A minibinder on the helical face of ribosome-binding factor A

The surface this binder covers is built around one helix of ribosome-binding factor A from an unclassified Helicobacter. Acidic, aromatic and aliphatic side chains lie close together there, bordered by a loop and part of another helix. The binder is a helical protein of 64 residues. All structures and binding changes described here are computed predictions, and none has been observed.

Target sequence: MNIKILKTQSILQEALQEALYMLDDTRLNTLNITRVKCSNGKEFAKVYLDPAPIQKEKKEAILKMLKKANNTIRQYLQTSLSWYKTPQLSYEFDNSLENINKLESIFKQIKQKQENKGENRNKK

Starting binder sequence: DPPEYYIIFRRAIRAQLSVRELISIPRALAARGITVSKAAMAELFAEHREFMREQRRREERENQ

Computed backbone of the complex, before any changes:
């Protein structure tokens, strides 16, 4: 696996997660990306979404809504990354369940550090 | 003065958390009745992006 493509996929995944968060539609702005697979020329990228919080019968509608929002998402990428061209995007749900536990662990970790250390009183 | 949640985000950025991890914070705050605006998050995303870019540059210099 080319290390440059892995770094590109990581950068793209981060920017796409921002782009989804910025959407106004709450059915879309709560989606989590698990991984991104990008072609060697950055012409095409497949975006995998965490299926765990999504009801099975709603998944196809979400994919259709993402396709309709694709121009908005690509515009965000173009602004955020300053790339000469952003890839064409396609979306599908990832059948891996590993990522749910990571998010909960990280949130507990951040909250715990804040409260236990008293960092709120030491702002700045 | 920055809002109190800003300290949480600054610490998360310095810990080099991913965007996916960062966005869990405003979701948890919203569950407790605290709203972080999209404008505030856009600024935090930009700060996070720049911090991570600087960390990659530091790593490249250390590998020479």
């Amino acid at each position: 696996m080319n290390i440059k493509i892995l770094k590109t996929q990581s950068i793209l995944q981060e920017a796409l997660q921002e782009a989804l968060y910025m959407l106004d539609d709450t059915r879309l702005n709560t989606l989590n990306i698990t991984r991104v697979k990008c072609s060697n020329g950055k012409e095409f990228a497949k975006v995998y979404l965490d299926p765990a919080p999504i009801q099975k019968e709603k998944k196809e509608a979400i994919l259709k809504m993402l396709k309709k929002a694709n121009n908005t998402i690509r515009q965000y990428l173009q602004t955020s990354l300053s790339w000469y061209k952003t890839p064409q995007l396609s979306y599908e749900f990832d059948n891996s369940l590993e990522n749910i536990n990571k998010l909960e662990s990280i949130f507990k970790q951040i909250k715990q550090k804040q409260e236990n250390k008293g960092e709120n009183r030491n702002k700045k | 003065d920055p809002p109190e949640y800003y300290i949480i985000f600054r610490r998360a950025i310095r810990a080099q958390l991913s965007v996916r991890e960062l966005i869990s914070i405003p979701r948890a705050l919203a569950a407790r009745g605290i709203t972080v605006s999209k404008a505030a998050m856009a600024e935090l995303f930009a700060e996070h992006r720049e911090f991570m870019r600087e960390q990659r540059r530091r790593e490249e210099r250390e590998n020479q």

In the starting model, the binder's second helix sets V19 against target E14, Q17 and E18, while its third helix brings K38, M41 and F45 to target Y21. Each mutant is compared with the parent sequence, meaning the best design up to that point.

With R to Q at both positions 20 and 27, what happens to predicted binding is that it drops sharply. In the parent, binder R20 forms a salt bridge with target D50 and a hydrogen bond to the I33 backbone, while binder R27 hydrogen-bonds to target N32 and the N29 backbone. The mutant has no reliable pose. Glutamine is shorter and uncharged, which may matter at either position.

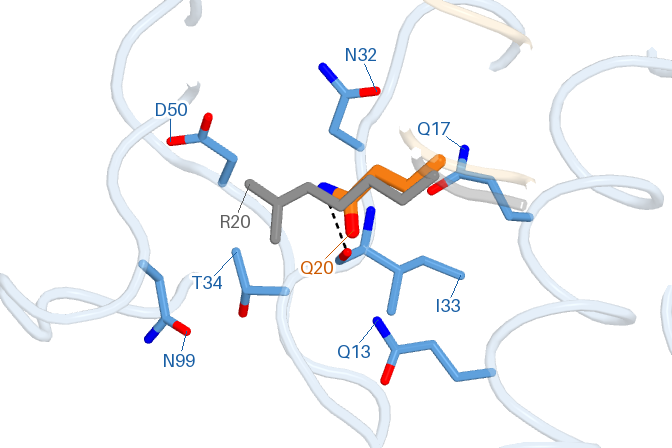
R to Q at binder position 20 near target N32, I33 and D50, with the old side chain gray, the new one orange and target residues blue. In every panel, a dashed line is a polar contact in that particular model; the text counts only contacts that most of the models share.

Per the model, H to V at position 48 probably impairs recognition of the target severely. The histidine, on the third helix, only grazes target E14, yet the mutant cannot be placed with confidence. So light a contact does not explain the loss, although valine's weak preference for helices might contribute.

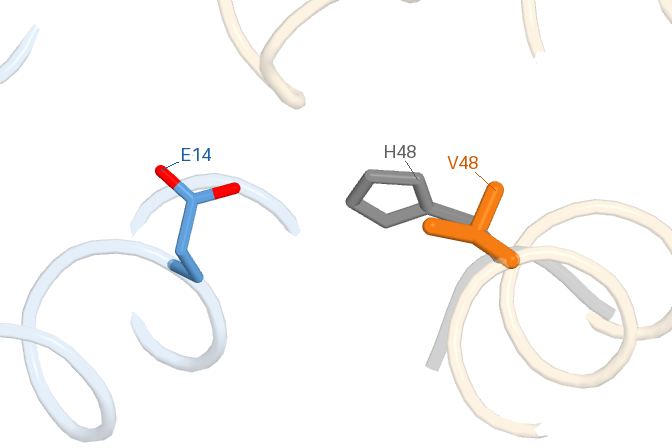
H to V at binder position 48, beside target E14.

With L to K at position 17, in a binder loop, engagement with the target likely intensifies a great deal. The leucine rests on target I110, whereas the lysine makes no lasting contact, and the binder shifts its pose. The gain may come from that repositioning, since no lysine contact accounts for it. This mutant becomes the parent sequence.

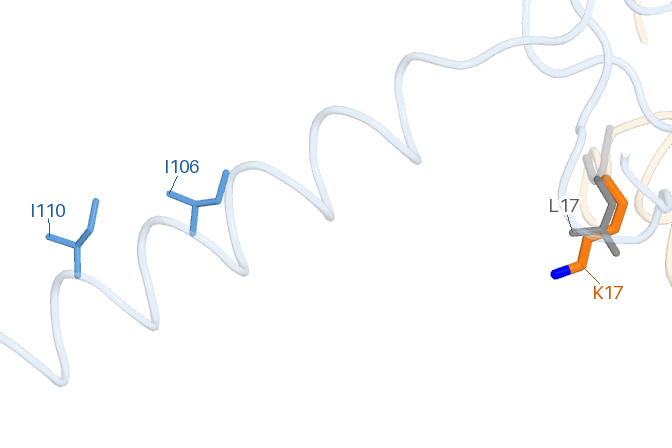
L to K at binder position 17, with target I106 and I110.

After S to Y at position 18, the modelled grip on the target is looser than before. The serine in this loop scarcely reaches target E14. Tyrosine lies against it, but the salt bridge between binder R20 and target D50 disappears. The bulky ring may disturb the neighboring residues, and the serine is kept.

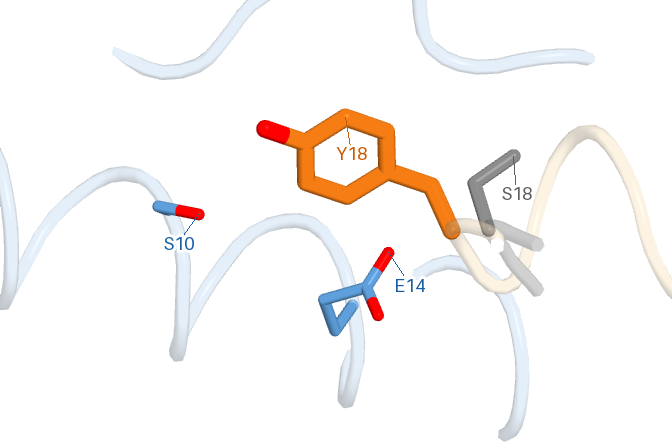
S to Y at binder position 18, with target S10 and E14.

Probably, R to D at position 20 together with R to K at position 49 leaves the binder holding the target far less tightly in the model. In the parent, binder R20 lies against target N32 and pairs with D50, and binder R49 pairs with target E18 and touches S80. No dependable pose remains. Aspartate could repel D50, and lysine keeps its charge but loses the broad guanidinium group; their effects cannot be separated here.

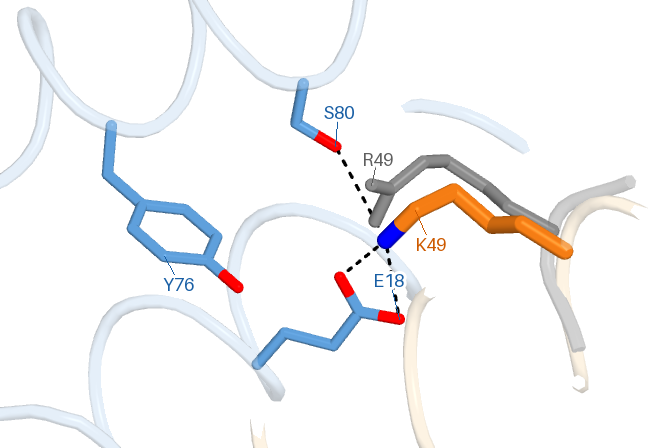
R to K at binder position 49, with target E18, Y76 and S80.

The next change is E to R at position 62, and the predicted hold on the target is neither tighter nor looser. Neither side chain keeps contact with the target from this site near the end of the third helix, which presumably is why a charge reversal is tolerated. The parent sequence stands.

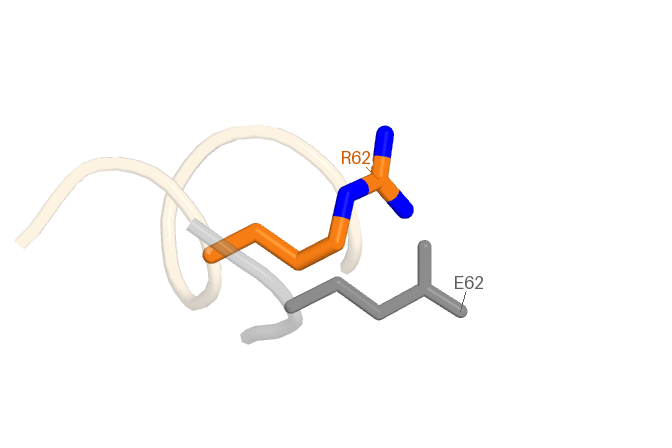
E to R at binder position 62, with no target residue near enough to draw.

What happens to computed binding with F to Y at position 45 is that it falls steeply. The phenylalanine, on the third helix, nestles against target E18, Y21 and M22, while the tyrosine mutant yields no trustworthy pose. The only addition is a hydroxyl, which suggests a close fit with little room for an extra polar atom.

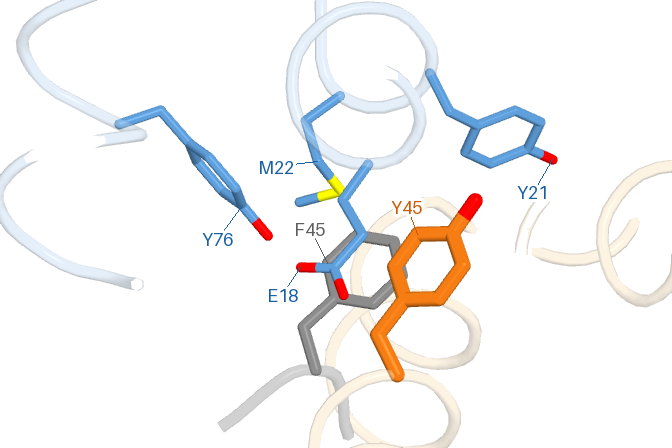
F to Y at binder position 45, among target E18, Y21, M22 and Y76.

Per the model, I to L at position 34 probably leaves recognition of the target intact. This loop residue has no sustained contact with the target in either form, and exchanging one hydrophobic isomer for the other offers no advantage. The isoleucine stays.

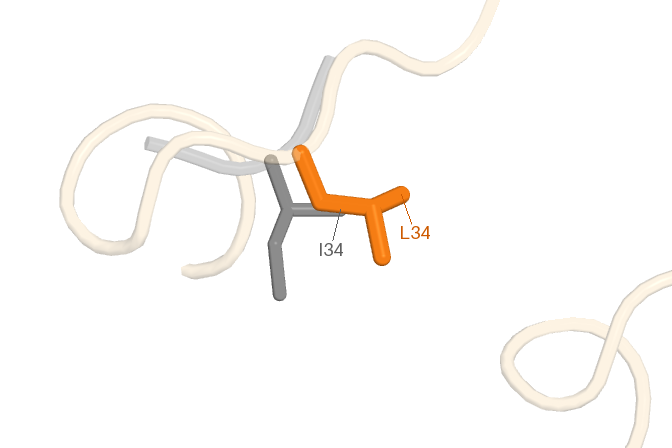
I to L at binder position 34, with no target residue close enough to show.

With R to E at position 20, predicted engagement with the target likely fades a great deal. The arginine's contacts with target N32 and D50 give way to a complex with no well-defined pose. Here the position is changed alone, so this mutation is sufficient for the loss. A plausible reason is that a carboxylate now faces acidic D50 where a positive charge had been.

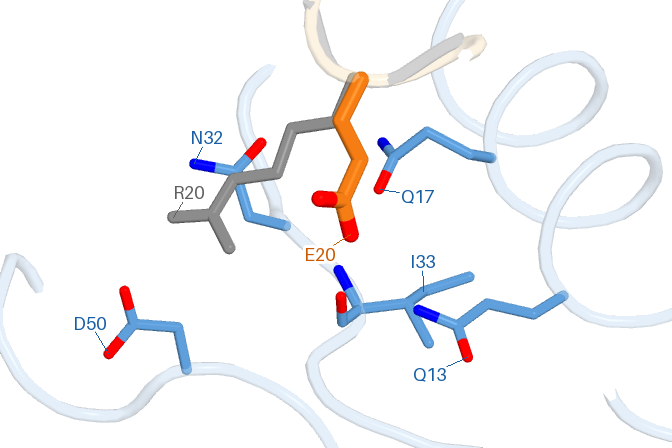
R to E at binder position 20, laid onto the parent's pose near target Q17, N32 and D50.

With F to L at position 45 and R to Q at position 49, the predicted grip is much looser than before. The model no longer settles on a pose. Leucine offers less surface than the ring that covers target E18, Y21 and M22, and glutamine cannot replace the salt bridge to E18. Either mutation could be responsible, or both.

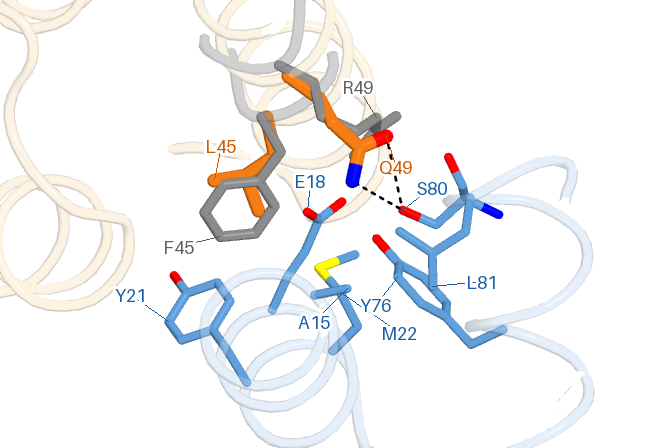
F to L at binder position 45 and R to Q at position 49, near target E18, Y21, M22 and S80.

Probably, A to G at position 42 leaves the binder holding the target just as tightly in the model. The alanine, on the third helix, only brushes target M22, and glycine gives up even that. The methyl group seems to contribute little, and the parent sequence is unchanged.

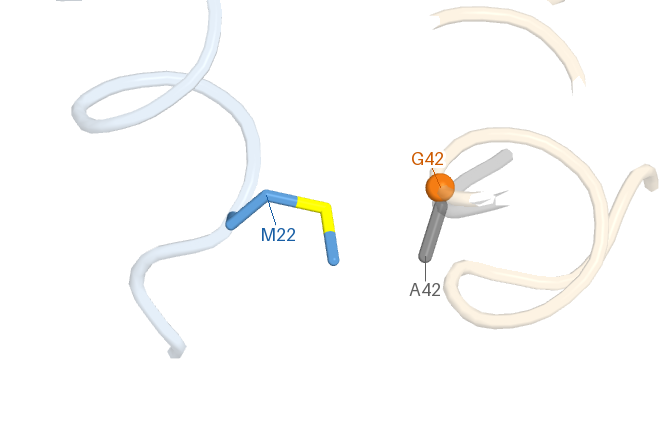
A to G at binder position 42, beside target M22.

For P to A at position 26, the computed effect is a tighter hold on the target. Proline lies against target Y21, while alanine hardly meets it, so added contact is not the explanation. The position is within the binder's second helix, where alanine restores a backbone NH and may relieve strain. The mutation is carried forward.

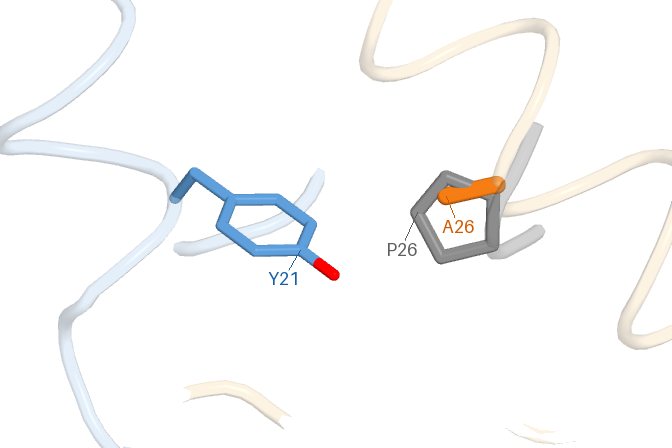
P to A at binder position 26, beside target Y21.

What happens to predicted binding with A to D at position 26 is that it goes down. Aspartate contacts target Y21 more fully and hydrogen-bonds to it, but binder M41 loses its packing on that ring. Binder K38 also trades its bond to the Y21 backbone for one to the M22 backbone and a salt bridge with target D24. The new polar contacts apparently fail to repay the lost packing and the cost of desolvating a charge. Alanine remains.

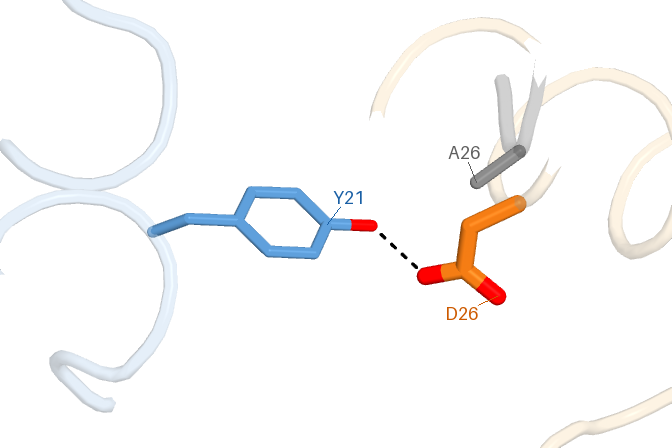
A to D at binder position 26, next to target Y21.

Per the model, A to L at position 42 with H to R at position 48 probably enhances recognition of the target. Both original residues touch it only lightly. Leucine now packs against target M22 and Y76, and arginine lies along target E14 and forms a salt bridge with it, although binder R49 loses a hydrogen bond to the target S80 backbone. Each side chain suits its surroundings, but neither can be credited alone. Both enter the parent sequence.

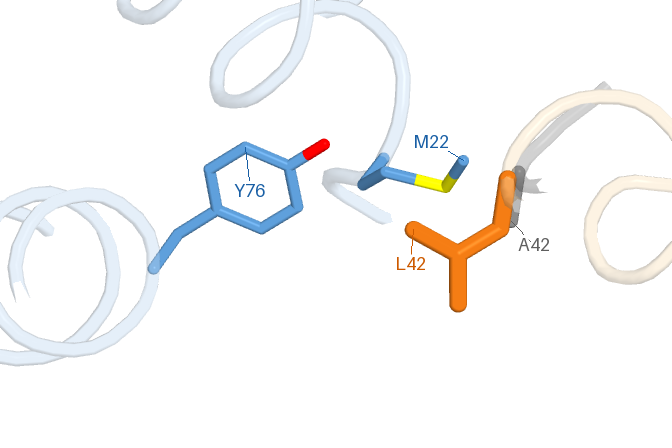
A to L at binder position 42, with target M22 and Y76.

With P to E at position 3 and I to R at position 23, modelled engagement with the target likely fades. Position 3, in a loop, stays clear of the target. Arginine at 23 retains the isoleucine's contact with target Y21 and adds hydrogen bonds to N32 and the L31 backbone. Binder R20 gains contact with target Q17 and R49 regains its bond to S80, but R27 loses its bond to the target N29 backbone. The new arginine may compete with R27 for this loop, though an effect of position 3 is not excluded.

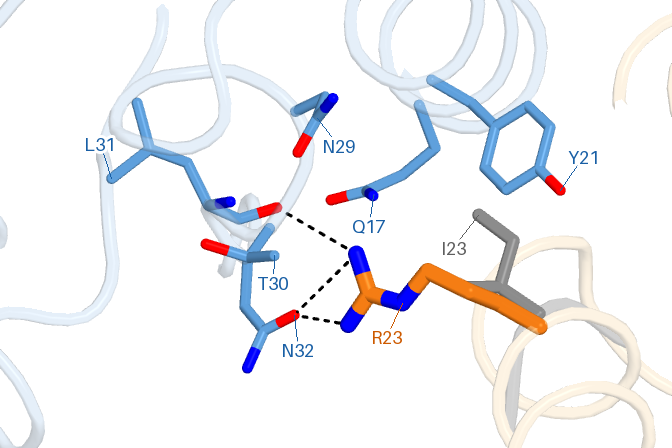
I to R at binder position 23, near target Y21, N29, L31 and N32.

After R to L at position 20 and K to F at position 38, the computed grip is far looser than before. Binder R20, which in this parent only packs on target N32, becomes a leucine touching Q17 as well. Phenylalanine covers target Y21 and M22 but forfeits the lysine's salt bridge with D24 and hydrogen bond to the L23 backbone. Binder E60 gains a salt bridge with target K7, while V19 loses its backbone bond to E14, R48 its packing on E14 and R56 its contact with I11. Hydrophobic contact seems a poor exchange for these interactions, though the two mutations cannot be weighed separately.

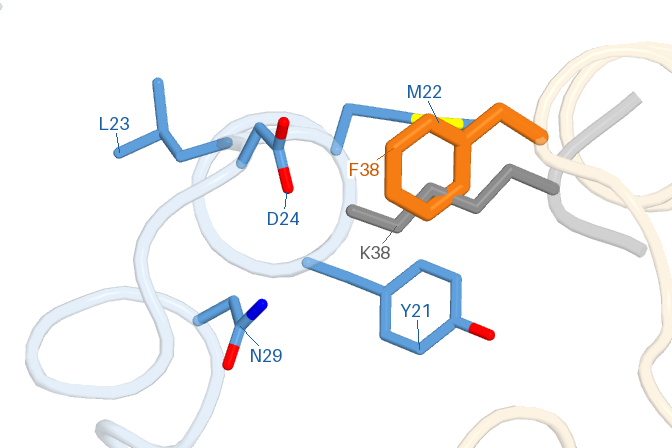
K to F at binder position 38, near target Y21, M22, L23 and D24.

Probably, R to Y at position 48 leaves the binder holding the target less tightly in the model. Arginine both packs against target E14 and pairs with its charge, whereas tyrosine merely skims E14 and E18. This single mutation supports the inference that a long, positive side chain suits this acidic patch, and the arginine is retained.

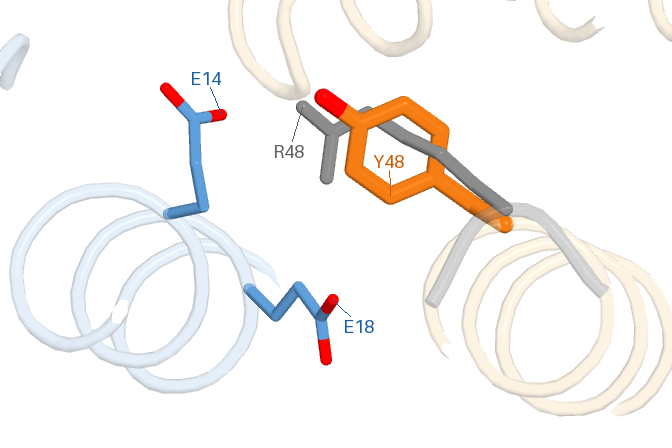
R to Y at binder position 48, with target E14 and E18.

The best design carries L to K at position 17, P to A at 26, A to L at 42 and H to R at 48. It is predicted to bind far better than the starting design, with a confidently modelled interface.

Final binder sequence: DPPEYYIIFRRAIRAQKSVRELISIARALAARGITVSKAAMLELFAERREFMREQRRREERENQ

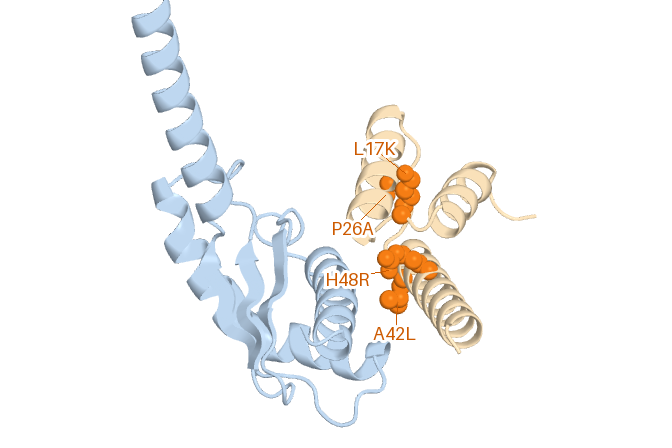
The whole final complex, with the target pale blue, the binder pale orange and the side chains that differ from the start as orange spheres.

Against this target, the predictions favor a hydrophobic center with positive charge around it. Binder I23, M41, L42 and F45 cover target Y21 and M22, with phenylalanine preferred to tyrosine at 45, and V19 packs along the same target helix. Binder R48 and R49 meet target E14 and E18, K38 pairs with D24, and R56 rests on I11. R20 and R27 reach the target loop that runs from N29 to N32. Alanine is favored at 26 and lysine at 17, although neither makes much contact.

The predictions argue against acidic residues at 20 and 26, valine or tyrosine at 48, and tyrosine at 18. Replacements of R27, K38 and R49 also fare badly, but each is tested only alongside another mutation. The substitutions at 34 and 62, away from the interface, make little difference. An added contact appears useful here only when it leaves the neighboring interactions largely in place.